# Reshaping a minibinder for a Rhodoblastus acetyltransferase

The target is an acetyltransferase (GNAT) family protein from Rhodoblastus.

Target sequence: MSSFLPAQDDEIAVASEHPSDAAAQIILISGLTAYNEARVGPDPVRDPANQVCIVARDRDGRVRGGAQGVAVGAWLALDTVWVEDDFRGRGLGARVLEAAEAEGRRRGCKWAILATFEYQAPDFYSRRGYVEYARMEDFPWGHTRFQLRKAL

Starting binder: MEEYSARFEYDGKTVIAKVTQEGNRKTFYIYVVDDDGNPQLEQEHGITKSEFDNLKKLILELQ

The two are predicted to dock like this:
Amino acid sequence: MSSFLPAQDDEIAVASEHPSDAAAQIILISGLTAYNEARVGPDPVRDPANQVCIVARDRDGRVRGGAQGVAVGAWLALDTVWVEDDFRGRGLGARVLEAAEAEGRRRGCKWAILATFEYQAPDFYSRRGYVEYARMEDFPWGHTRFQLRKAL
Amino acid sequence: MEEYSARFEYDGKTVIAKVTQEGNRKTFYIYVVDDDGNPQLEQEHGITKSEFDNLKKLILELQ
């Protein structure tokens, strides 16, 4: 195309940008956020009151494990469950997970949901009633990410 | 209170993107500068920590 035609303001070019400029990324983020909030209001995951944080501390106050996530409506979504290596195999993980689930129940959640990789501890969750409902194979390379849920 | 902002041109207007953090509250603002040169608030959203960190990075790149 030559430059003989005036630029058509509504003509859209679709292209990969790598890297994309920061202004474009901000426009995309703000556009989607505004679109969603106009339809369903503020995203409840952004409300700090909906955050869940379980912390296991030793006698010196040092964090030895815990869980983090959000309690939104009927769902407790956990994105972090971790126990320090020296404390693994002692039931601390189960205590942390049970505390997170109890907090979700207290807030009215009916289900818990999380993701875990095959190289993490999927059997830990399955032994505690979590059931696979989806998986991503070869993610990123040669690994499998499981998506698990549990009725609370 | 943490605050980061930058301006850029979009759709023929000057836009100001800003993020703030005050305690646990993280907020994302979009202003559009009017014909008189005054910023007018267009959007205000509560955001998560990860959204704040990402938007802060993008805003700093525009500075």

All structures and binding effects here are computed predictions, so experiments might show something different.

## The binder's sheet and helix

The predicted outcome of H45N for engagement of the target is a large loss. In the starting binder, His45 on strand 4 rests against target Thr33, Ala34 and Glu37 and hydrogen-bonds to Glu37. The variant has no reliable placement, perhaps because the shorter asparagine gives up contacts that this design depends on.

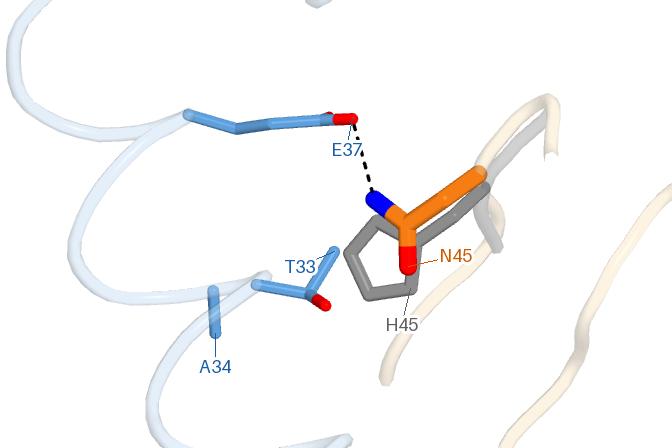
H45N beside target Thr33, Ala34 and Glu37, with the old side chain gray, the new one orange and target residues blue. Only one of the repeated predictions is pictured each time, with dashes for its possible hydrogen bonds; the text goes by what most predictions agree on, which may be fewer bonds.

As a result of F28N, predicted affinity falls sharply. Binder Phe28, on strand 3, covers target Ile26 and Ser30, whereas with asparagine the bound arrangement is uncertain. A small polar amide probably cannot replace the ring's broad nonpolar surface.

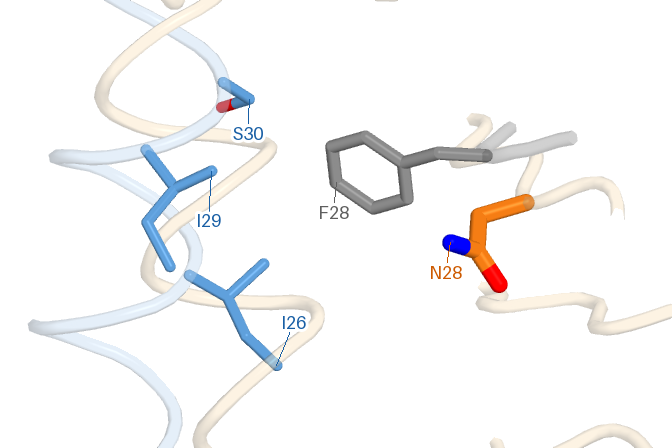
F28N, superimposed on the earlier design's bound position, with target Ile26, Ile29 and Ser30.

I read L58R as a large loss for modelled binding. Leu58, on the binder's helix, nestles against target Ala22, Gln25 and Ile26. Arginine yields no convincing complex, plausibly because it brings length and charge to a largely nonpolar patch.

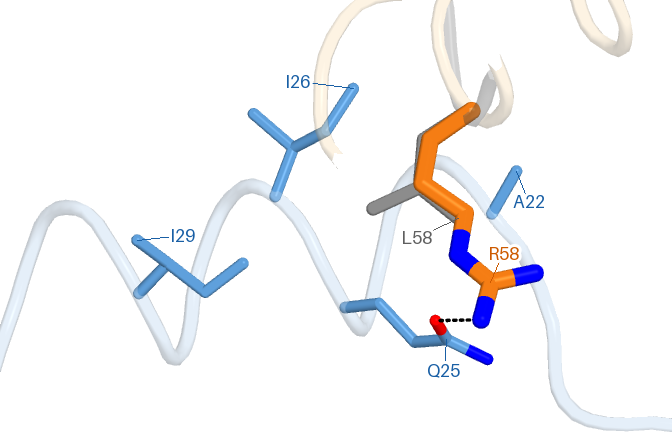
L58R near target Ala22, Gln25, Ile26 and Ile29.

For F8W, predicted binding points steeply downward. Phe8, on binder strand 1, meets target Ala23, Ile26 and Ile27, but the variant cannot be placed with confidence. Tryptophan is also aromatic, so its extra bulk is the likely problem.

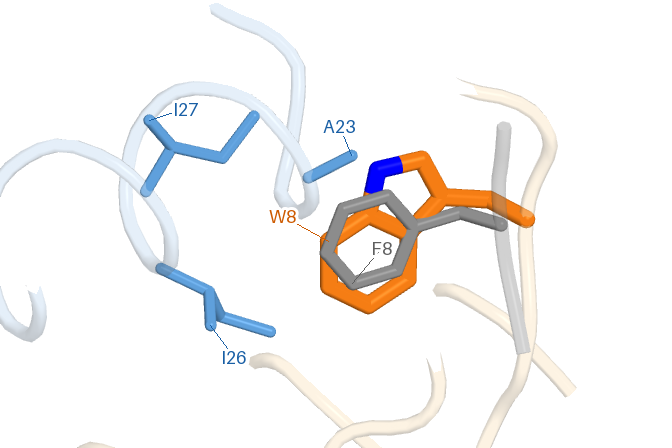
F8W with target Ala23, Ile26 and Ile27.

The computed outcome of L55V is a loss of binding. Both side chains touch target Ile29 from the binder's helix, though the shorter valine may fit less snugly, and its branched shape is less suited to helices. The starting sequence remains the working design.

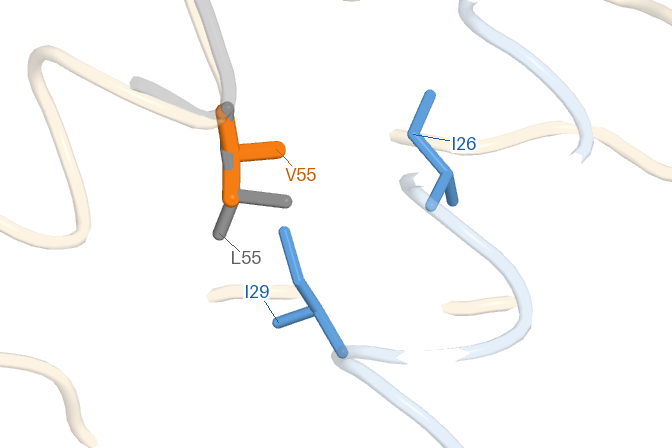
L55V alongside target Ile26 and Ile29.

## Around target Pro48

With R25Y, predicted affinity is gained. Binder Arg25, on strand 3, has no lasting contact with the target, while tyrosine lies against target Pro48. Aromatic rings often stack well on proline, which may explain the gain. Tyr25 joins the working design.

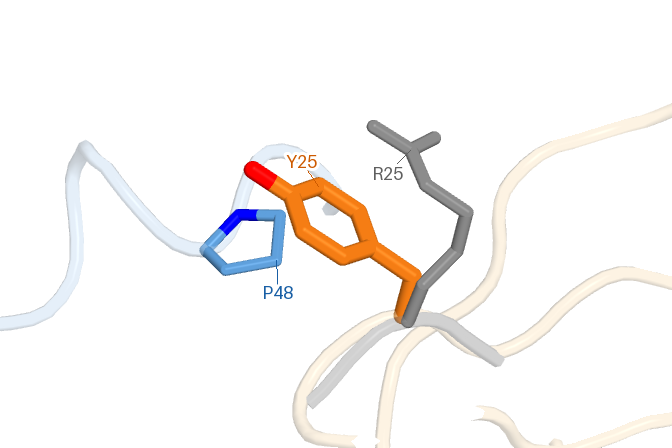
R25Y next to target Pro48.

As I see it, N24W with I47V leaves expected binding about the same. In the binder's loops, Trp24 keeps asparagine's contact with target Pro48 and adds Ala49, while position 47 only grazes target Arg46 before and after. An added contact need not bring a benefit, and neither replacement is kept.

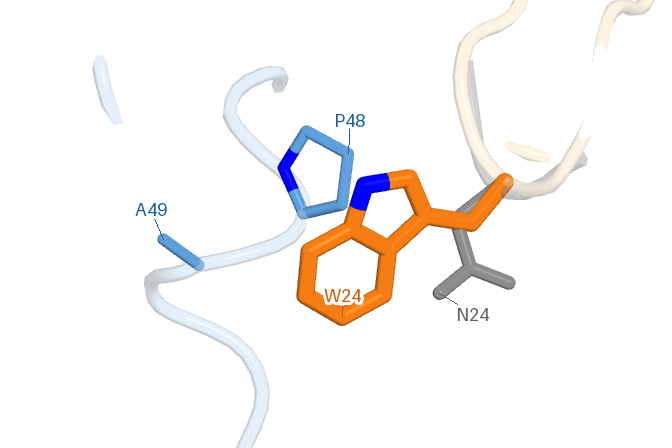
N24W with target Pro48 and Ala49.

## Along the target helix

When H45N is made in the Tyr25 working design, predicted binding moves in neither direction. Binder Asn45 retains target Thr33 but loses Ala34 and Glu37, while binder Gln43 gains a hydrogen bond to target Ser30. That bond and the support of Tyr25 may offset a replacement that was costly in the starting design. His45 stays.

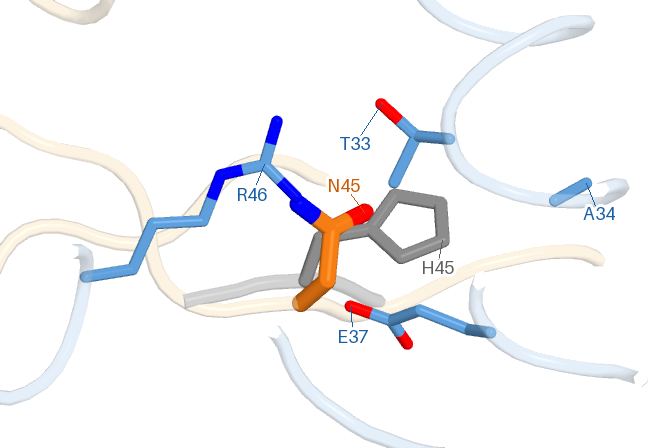
H45N among target Thr33, Ala34, Glu37 and Arg46.

The outcome of I30Q is weaker modelled engagement. On binder strand 3, glutamine trades isoleucine's packing against target Ser30 for a hydrogen bond, and binder Gln43 gains one to that serine's backbone. However, binder His45 loses its contact with target Ala34 and its bond to Glu37. The new bonds apparently do not repay these losses.

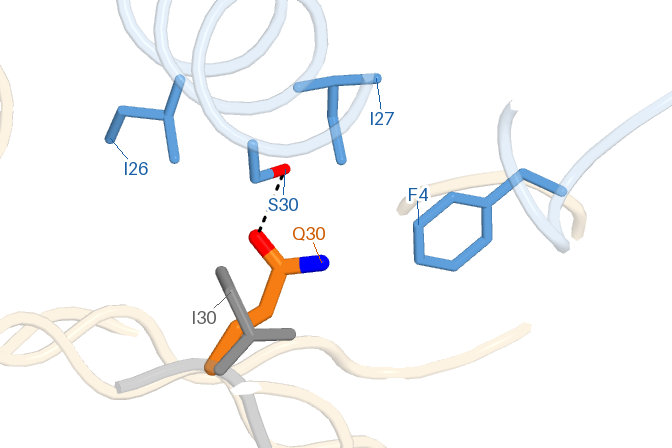
I30Q with target Phe4, Ile26, Ile27 and Ser30.

As a result of Y25M and L58N together, much predicted affinity is lost. The binder gives up both the ring against target Pro48 and the leucine against target Ala22, Gln25 and Ile26, and no dependable complex emerges. Either replacement, or both, could be responsible.

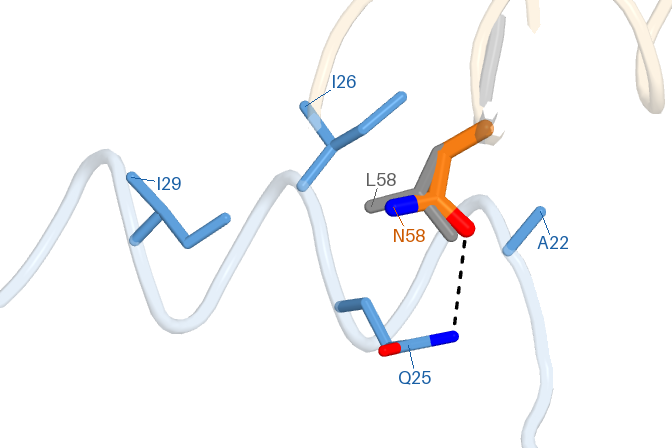
L58N facing target Ala22, Gln25, Ile26 and Ile29.

I take N24V with H45K to be a large loss for predicted binding. Binder Asn24 touches target Pro48 and binder His45 spans target Thr33, Ala34 and Glu37, but the variant's position is unresolved. Lysine might seem a natural partner for Glu37, yet this pair does not test it alone.

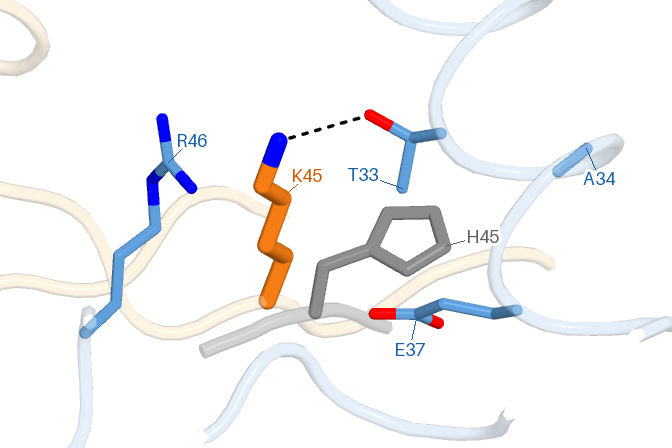
H45K near target Thr33, Ala34, Glu37 and Arg46.

For F8W in the Tyr25 working design, computed binding again drops steeply. The fit of binder Phe8 against target Ala23, Ile26 and Ile27 gives way to an uncertain arrangement. The added contact at target Pro48 seemingly cannot compensate for the larger ring.

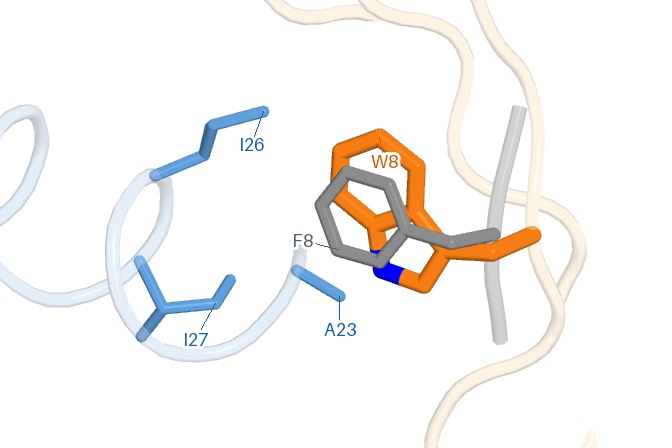
F8W, overlaid on the earlier design's bound position, with target Ala23, Ile26 and Ile27.

The predicted outcome of Y10H with L58E is a loss of binding. His10, on binder strand 1, still touches target Ile27. Binder Glu58 keeps leucine's neighbors and adds a hydrogen bond to target Gln25. The cost may come from charge beside nonpolar residues or from the smaller ring at position 10, but the contacts do not settle it.

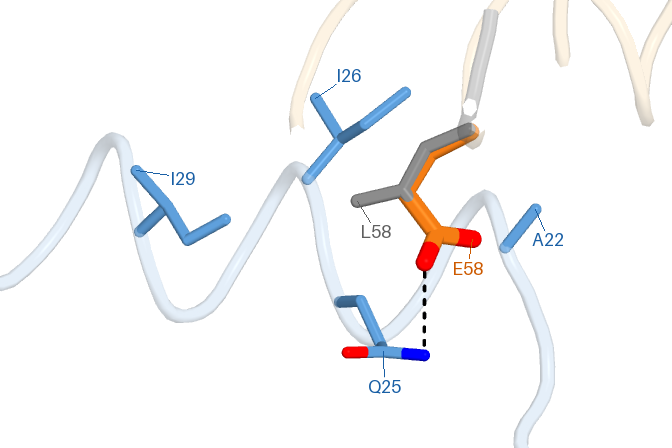
L58E beside target Ala22, Gln25, Ile26 and Ile29.

With A17Y, expected affinity falls a long way. Ala17, on binder strand 2, sits against target Ile26, and tyrosine leaves no trustworthy placement. A space that suits a methyl group probably cannot hold a ring. The working design still carries only R25Y.

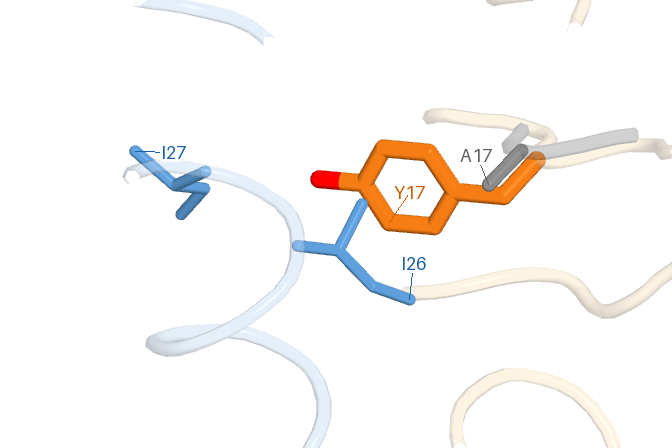
A17Y with target Ile26 and Ile27.

## Strand 4 and target Arg46

I read G46L as a gain for predicted binding. Both glycine and leucine at this strand 4 position merely brush target Arg46, so the contacts do not explain it. Replacing a flexible glycine may steady the binder's strand. Leu46 enters the working design.

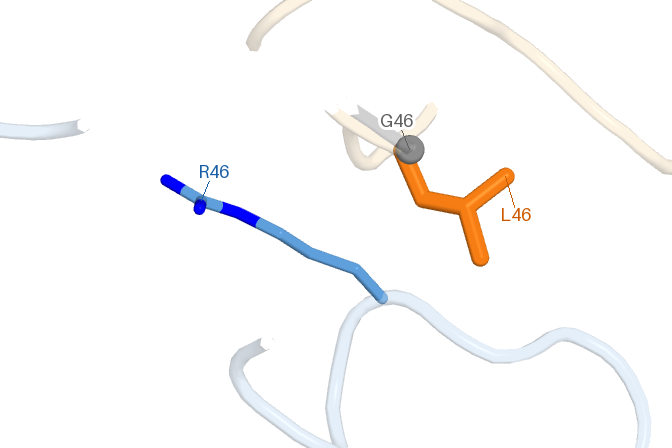
G46L next to target Arg46.

For H45N with I47L, modelled binding points upward. Binder Asn45 again keeps only target Thr33, and Leu47, like isoleucine, just skims target Arg46. Meanwhile, binder Gln43 gains hydrogen bonds to the side chain and backbone of target Ser30, and binder Leu46 settles against target Arg46. The strand may be seated better, though neither replacement can be credited alone. Both are kept.

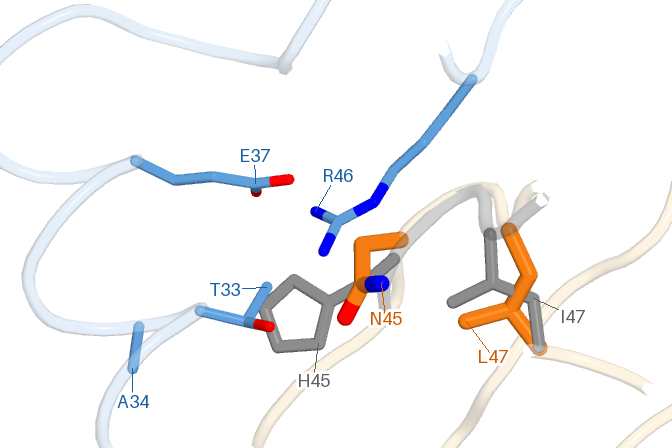
H45N and I47L with target Thr33, Ala34, Glu37 and Arg46.

## The whole interface

The best design carries R25Y, H45N, G46L and I47L. It has a confidently modelled interface and is predicted to bind far better than the start.

Final binder: MEEYSARFEYDGKTVIAKVTQEGNYKTFYIYVVDDDGNPQLEQENLLTKSEFDNLKKLILELQ

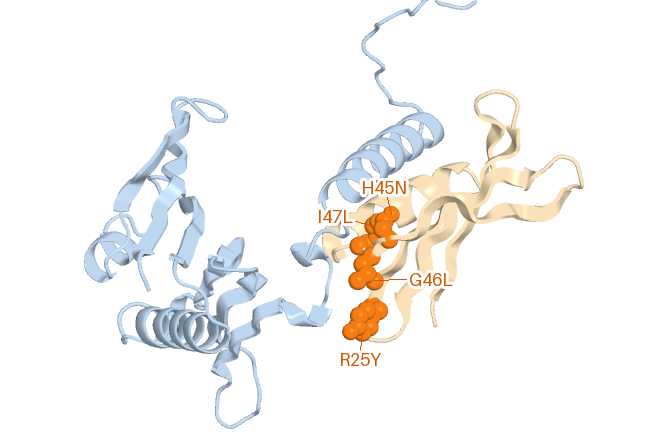
The final complex, with the target pale blue, the binder pale orange and side chains that differ from the start as orange spheres.

The predictions favor a closely fitted, mostly nonpolar surface against the target helix from Ala22 to Ser30. On the binder, that means phenylalanine at 8 and 28, a small alanine at 17, isoleucine at 30 and leucine at 55 and 58, with Tyr10 and Leu62 alongside. They disfavor extra bulk at 8 or 17, valine at 55, and polar or charged side chains at 28, 30 or 58, even where a new hydrogen bond forms.

Around target Arg46 to Pro48, they favor tyrosine at binder position 25, against the proline, and leucine at 46, which in the final design touches target Arg46 and Asp47. Binder Glu51 keeps a salt bridge to target Arg46, though no variant tests it. Binder position 45 depends on context: histidine is favored in the starting design, while asparagine belongs to an improvement only alongside Tyr25, Leu46 and Leu47, with Gln43 hydrogen-bonded to target Ser30.